# Substitutions in a minibinder against a STAS domain-containing protein

The target was a STAS domain-containing protein from Alphaproteobacteria, possibly a single domain of it.

Target sequence: MPIRFEDRTARFEGACTVEEAIPLAEWLCAMEEPRLDLGGCTALHTALLQVLLAAGRPIAVPPEDAFLKGWVMPVLRGACPA

Starting 72-residue minibinder: SERELFARFIRALKEEGPKALEAFEILSPNDSVDEIIRKLKESDSLAARIAAEVMERAPDKAEDIIHMLIAN

Backbone model:
């Protein structure tokens, strides 16, 4: 599975696809202090992005991928609805 | 700027919710970048149309954006 749930950590590895969206959403709803580790993430489908935007939880470890780090993470961390 | 346009794409995606994902189902991994842009521009989804515009203004990021849209 591209997303592994280990204790309070959701570890994203490789290309994370739409099939992970429901498990991630359910895990985030149940977890009081989730740790989102995107360090190994190389691709993030829009369905997963929608889940992360809705949850509004901070990213503990940002991705190293240039596009995700430079373009996607700023909108997640500073997501302003305007 | 292209970054601001990308932020608008994400905002539209957030506001449309799962319905926006339907706009991406017509995209094929075999489509060229130009074909994907054309399909997105013809969509009813604001998010899809903005994504196409980002790909046009930042062609060096087009493949990265496509990876976000295609289910596999």
């Amino acid at each position: 599975m591209p997303i592994r749930f280990e204790d309070r950590t959701a570890r994203f590895e490789g290309a994370c696809t739409v099939e992970e969206a429901i498990p991630l959403a359910e895990w985030l709803c149940a977890m009081e202090e989730p740790r989102l580790d995107l360090g190994g993430c190389t691709a993030l489908h829009t369905a997963l992005l929608q889940v992360l935007l809705a949850a509004g939880r901070p990213i503990a470890v940002p991705p190293e991928d240039a596009f995700l780090k430079g373009w996607v993470m700023p909108v997640l961390r500073g997501a302003c609805p305007a | 700027s292209e970054r601001e346009l990308f932020a608008r794409f994400i905002r539209a995606l957030k506001e449309e919710g799962p319905k926006a994902l339907e706009a991406f189902e017509i995209l094929s991994p075999n489509d060229s970048v130009d074909e994907i842009i054309r399909k997105l521009k013809e969509s009813d989804s604001l998010a899809a149309r903005i994504a196409a515009e980002v790909m046009e203004r930042a062609p060096d990021k087009a493949e990265d954006i496509i990876h976000m849209l295609i289910a596999n």

The target's site combined a hydrophobic helical surface (Leu49, Leu53, Phe67, Trp71, Val72 and Val75) with more polar groups at His45, Thr46 and Gln50. Each effect reflects how a model rated a predicted interface, so structures and outcomes alike were computed, not measured. Every variant was made from the template, meaning the best design so far.

## F9L, D64W and I70N

Predicted affinity decreased sharply with F9L, D64W and I70N. Binder Asp64, in helix 5, had rested against target Phe67, while binder Phe9 and Ile70 only grazed the site. Tryptophan may have been too bulky at position 64, but the variant could not be placed reliably.

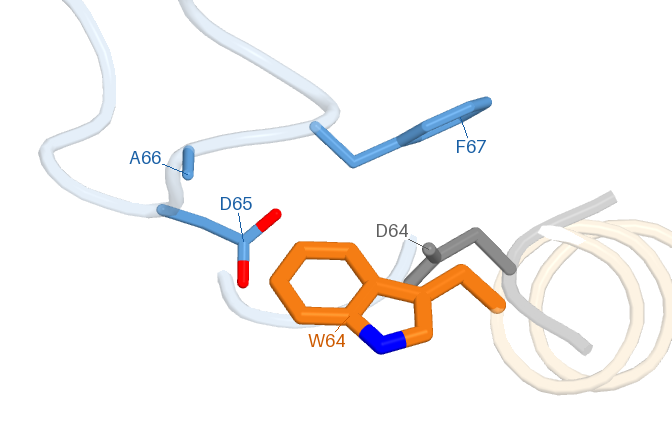
D64W near target Asp65, Ala66 and Phe67, with the old side chain gray, the new one orange and target residues blue. Throughout, dashed lines are the polar contacts of just the one model drawn; the description keeps to bonds found in a majority of the models.

## E2V, R3L and K61W

The substitutions E2V, R3L and K61W gave much lower predicted affinity. All three original residues had bordered target Trp71. Binder Arg3 also hydrogen-bonded to the target's Gly70 backbone, which a leucine side chain cannot do. No dependable complex emerged to show which change mattered.

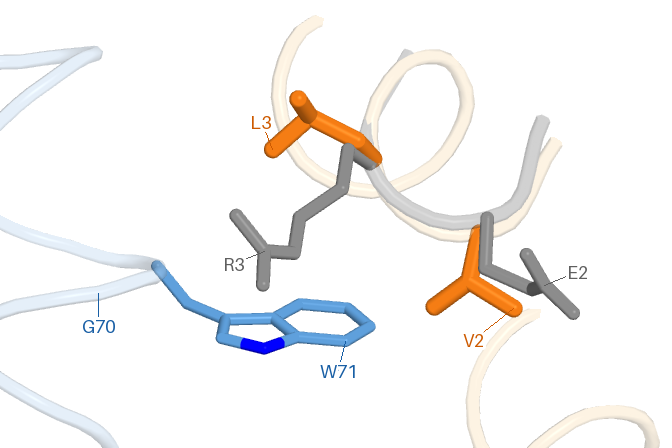
R3L and E2V, overlaid on the template's pose, beside target Gly70 and Trp71.

## F6M, F9L, E15M and H67M

With F6M, F9L, E15M and H67M, predicted affinity was far lower. Binder Phe6, in helix 1, had nestled among target Phe67, Trp71 and Val72, whereas the other three made little or no contact. Losing that ring is a plausible cause, although the new binding geometry was uncertain.

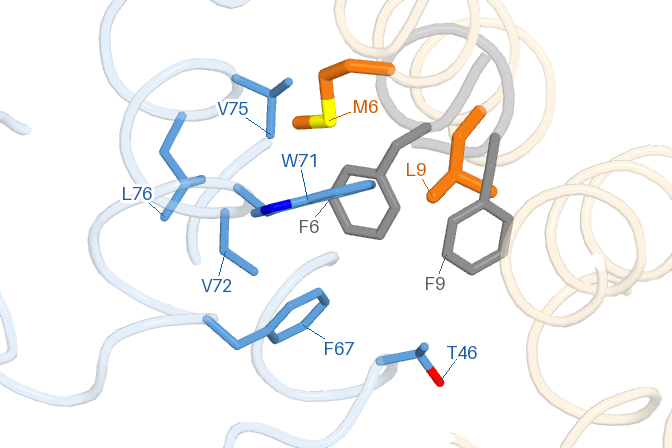
F6M and F9L on the template's pose, with target Thr46, Phe67, Trp71 and Val72.

## E2W and L69Q

Pairing E2W with L69Q greatly decreased predicted affinity. Binder Glu2 had brushed target Trp71, and binder Leu69 had hydrogen-bonded through its backbone to target His45. Glutamine could keep such a bond, so these contacts do not explain the result, and the variant lacked a trustworthy placement.

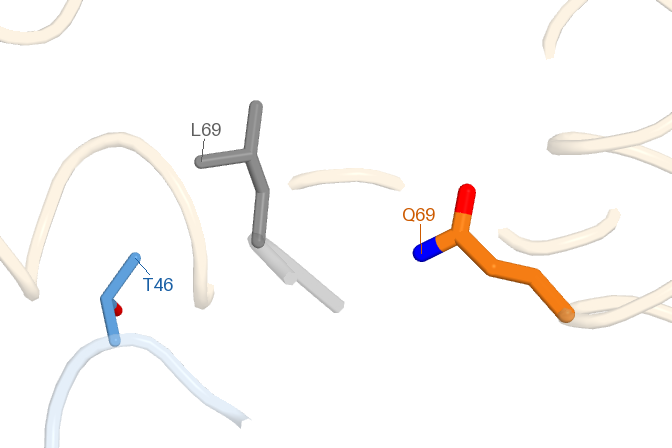
L69Q on the template's pose, near target Thr46.

## R3H, L69I and A71G

Predicted affinity was essentially unchanged by R3H, L69I and A71G, and the template was retained. Binder His3 still lay against target Trp71 but lacked the bond to Gly70. Binder residues 68 and 69 each lost a backbone hydrogen bond, while binder His67 gained contact with target Ala43. The lost bonds were apparently dispensable or compensated for.

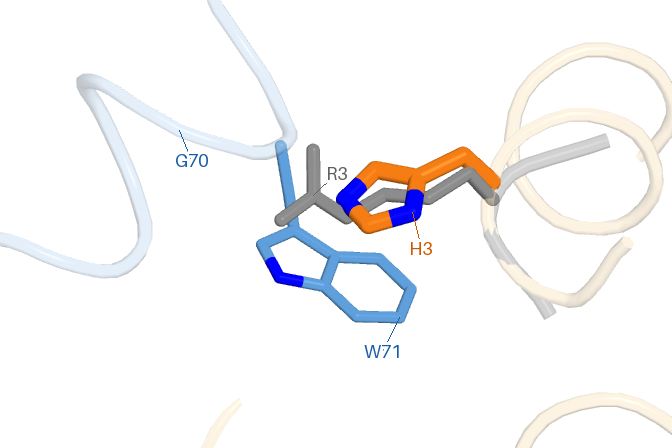
R3H beside target Gly70 and Trp71.

## K14G, L21V, M55I and M68L

A large decrease in predicted affinity followed K14G, L21V, M55I and M68L. Binder Gly14 scarcely reached target Leu53, and Val21, in binder helix 2, kept target Ala47 but lost Thr46 and Gln50. Binder Leu68 preserved the backbone-to-backbone bond with target Thr46, yet traded packing against Thr46 and Val72 for Leu49. Position 55 lay outside the interface. Thinner packing at several points probably added up.

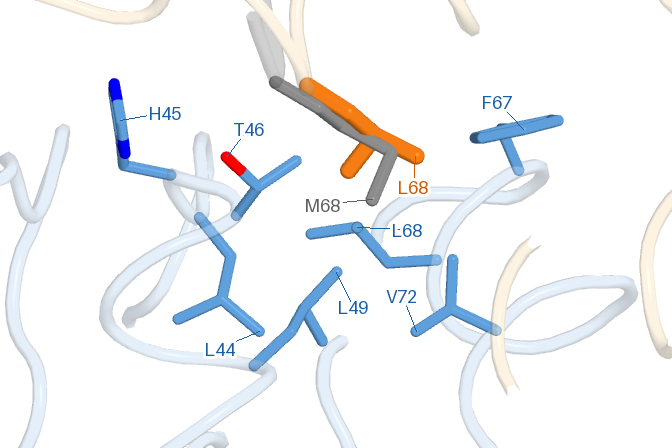
M68L among target Thr46, Leu49, Phe67 and Val72.

## I10F, E25N and I70L

The variant carrying I10F, E25N and I70L had lower predicted affinity. In helix 1, binder Phe10 kept target Leu49 and Val75 but exchanged Leu53 for Val72 and Leu76. Binder Leu70 gained a backbone hydrogen bond to target His45, and position 25 made no lasting contact. The ring may have fitted this hydrophobic patch less well than an aliphatic side chain.

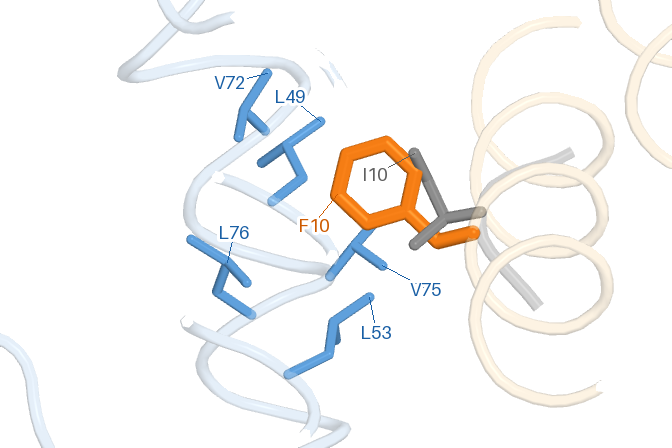
I10F with target Leu49, Leu53, Val72, Val75 and Leu76.

## D44G, K61E, M68L and I70L

Together, D44G, K61E, M68L and I70L decreased predicted affinity. Binder Glu61 still lay against target Phe67 and Trp71 despite the charge reversal, and binder positions 44 and 70 made little or no contact. Binder Leu68 again gave up packing against target Thr46 and Val72, suggesting that the longer, flexible methionine fitted better, though M68L was never tested alone.

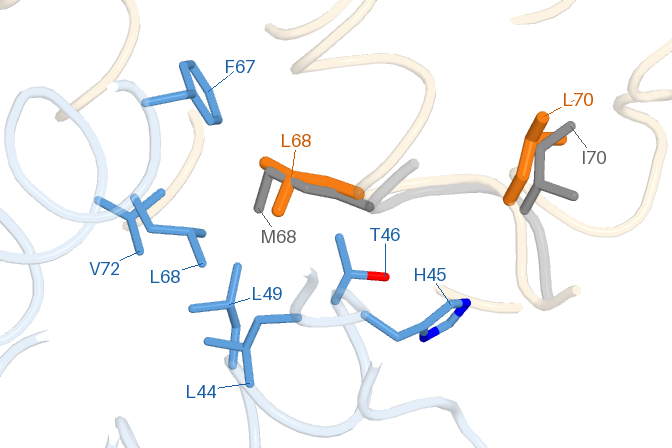
M68L and I70L near target His45, Thr46, Leu49 and Phe67.

## R3L, R11M and G17Q

Predicted affinity was much lower after R3L, R11M and G17Q. Binder Gly17, in the loop following helix 1, had offered a backbone hydrogen bond to target Gln50, while binder Arg11 had no stable partner. Glutamine may have strained a turn suited to glycine, or leucine may have suited position 3 poorly. No reliable complex was obtained.

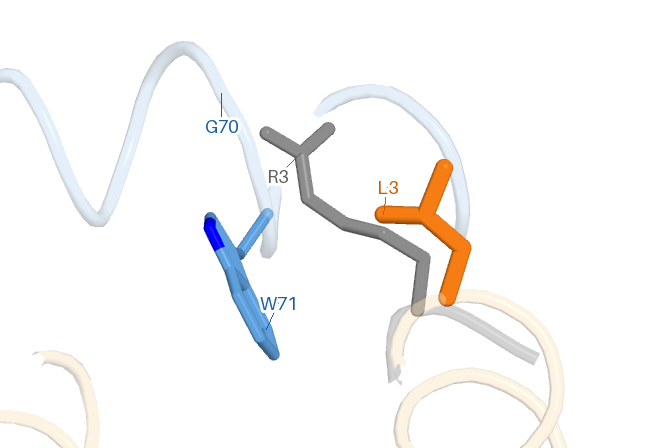
R3L on the template's pose, next to target Gly70 and Trp71.

## R3Y, F6I, K14F and L21V

Combining R3Y, F6I, K14F and L21V lowered predicted affinity steeply. All four original residues had packed against the target, spanning the site from its Trp71 to its Ala47. The smaller side chains at binder positions 6 and 21 may have left gaps, but the variant's placement was too uncertain to tell.

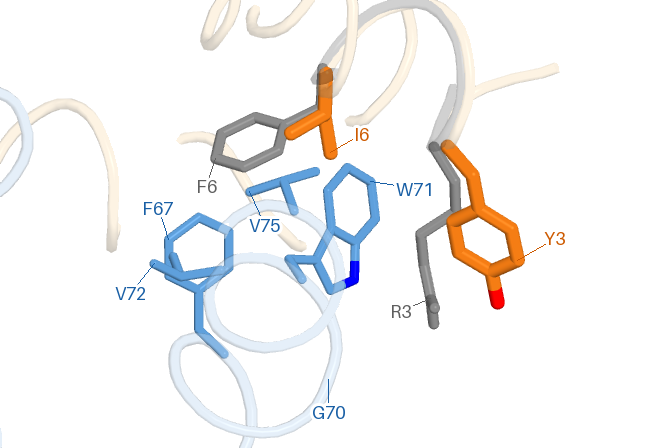
R3Y and F6I on the template's pose, with target Phe67, Gly70, Trp71 and Val72.

## F6I, P18L and F24H

For F6I, P18L and F24H, predicted affinity was far lower. The binder shifted, and its Ile6 retained only target Trp71, while its Met68 lost target Val72. Binder Leu18 lacked proline's faint contact with target Gln50. A new hydrogen bond from binder His24 to target Thr46 apparently could not offset the loosened hydrophobic cluster.

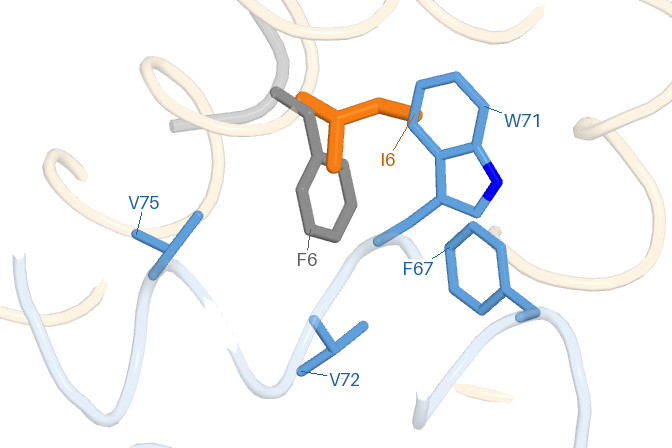
F6I with target Phe67, Trp71, Val72 and Val75.

## F6V, K14R and K61G

Introducing F6V, K14R and K61G decreased predicted affinity severely. Binder Phe6 and Lys61 had both covered target Phe67 and Trp71, and valine and glycine offer much less surface for this. That loss probably mattered more than the conservative change at position 14, although no convincing binding mode was found.

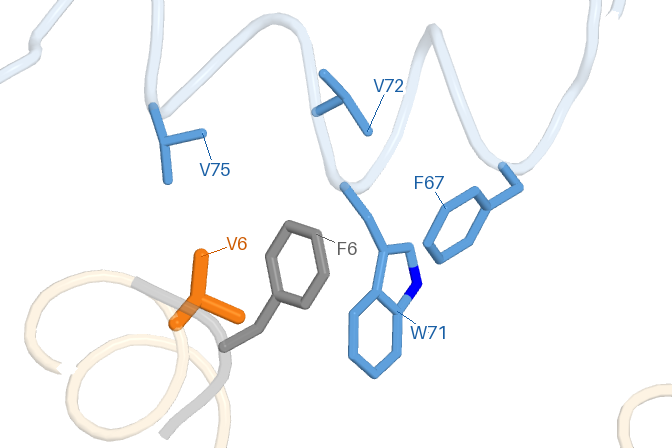
F6V on the template's pose, among target Phe67, Trp71, Val72 and Val75.

## E4R and V54F

Predicted affinity increased with E4R and V54F, and this variant became the template. Binder Val54, in helix 4, had hardly reached target Trp71, whereas the larger phenylalanine packed against it. Binder position 4 had no persistent contact before or after, so aromatic packing is the likelier explanation, though the two substitutions were not separated.

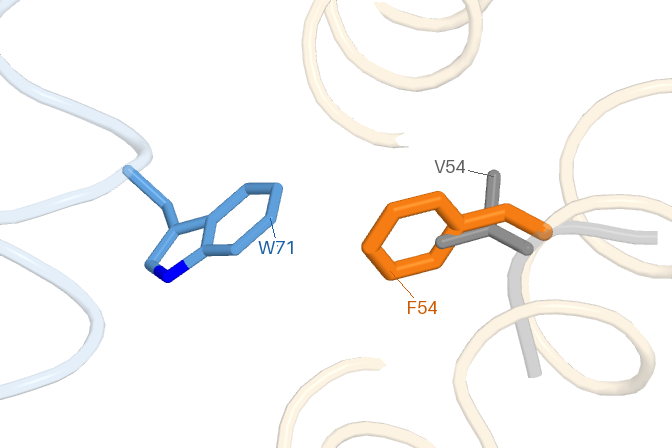
V54F beside target Trp71.

## L13D, K14A and N72Q

The substitutions L13D, K14A and N72Q gave higher predicted affinity and were carried forward. In helix 1, binder Asp13 kept the backbone hydrogen bond to target Gln50 and added a side-chain bond, consistent with a carboxylate accepting from an amide. Binder Ala14 largely withdrew from target Leu53, and binder Gln72 grazed target Thr17. Elsewhere, binder Leu21 and Phe24 lost their packing against target Thr46. The new polar pairing may have outweighed these losses.

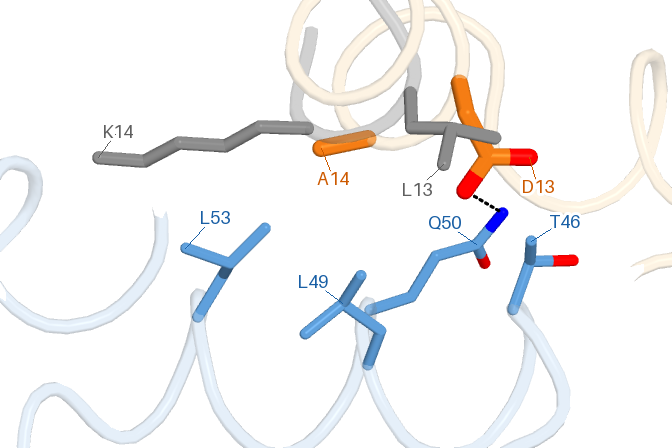
L13D and K14A with target Thr46, Leu49, Gln50 and Leu53.

## E2P, A7S and G17K

With E2P, A7S and G17K, predicted affinity decreased sharply. In the template, binder Glu2 leaned on target Trp71 and binder Ala7 skimmed target Val75. The variant had no reliable placement. As with G17Q, replacing glycine may have disturbed the loop bonded to target Gln50, though changes to helix 1 could also be responsible.

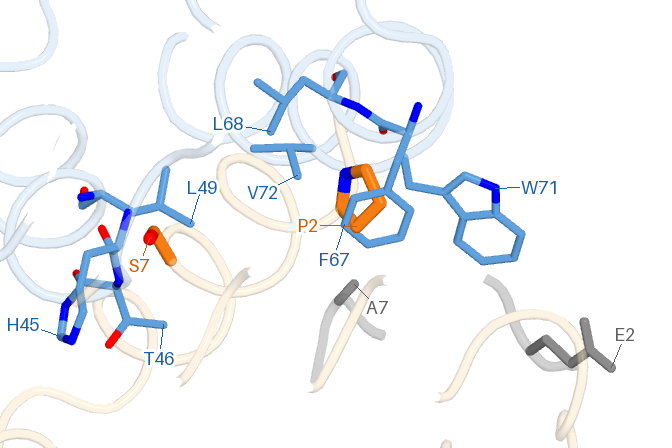
E2P and A7S on the template's pose, with target residues including Phe67, Trp71 and Val72.

## I10L, I50L, I70T and A71L

Predicted affinity was higher with I10L, I50L, I70T and A71L, and all four were kept. In the binder's terminal loop, Ala71 had only brushed the target, but leucine packed against target Ala15, Thr17, Ala43, Leu44 and His45. Binder positions 10 and 70 kept their contacts, and position 50 stayed outside the interface. Binder Ala14 also settled against target Gln50 and Leu53. Filling the space between the target's loops probably helped, although A71L was not isolated.

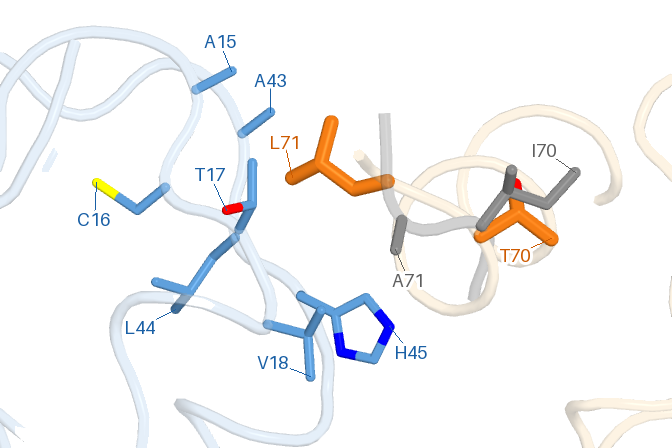
A71L and I70T with target Ala15, Thr17, Ala43, Leu44 and His45.

## The final design

The best design combined E4R, I10L, L13D, K14A, I50L, V54F, I70T, A71L and N72Q. Its interface was modelled confidently, and its predicted affinity was far higher than the starting design's.

Final sequence: SERRLFARFLRADAEEGPKALEAFEILSPNDSVDEIIRKLKESDSLAARLAAEFMERAPDKAEDIIHMLTLQ

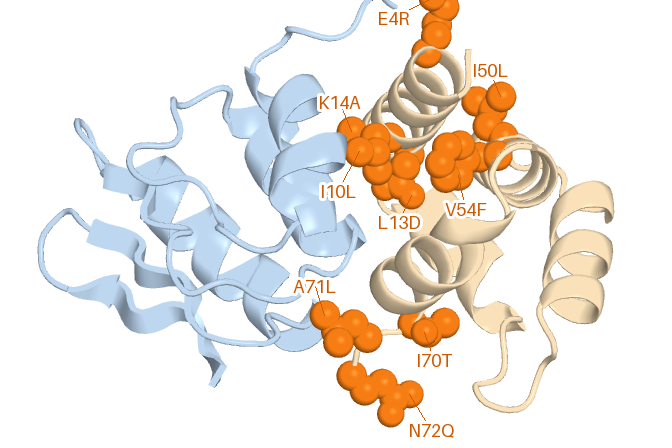
The final complex, with the target pale blue, the binder pale orange and side chains that differ from the start as orange spheres.

## What the target wants from a binder

The predictions favored broad coverage of the target's Phe67 and Trp71 patch, using phenylalanines at binder positions 6 and 54 flanked by long side chains such as Arg3 and Lys61. Across the middle of the site, they favored binder Met68, Leu21 and an aliphatic residue at position 10. Target Gln50 was best served by hydrogen bonds from binder Asp13 and the Gly17 backbone, and the loops around target His45 by a leucine at binder position 71.

Lower predicted affinity accompanied every variant that replaced binder Phe6, Gly17, Lys61 or Met68, shortened Leu21, or put an aromatic ring at position 10 or 64. Because substitutions always came in groups, these are changes to avoid on inference rather than individually established penalties.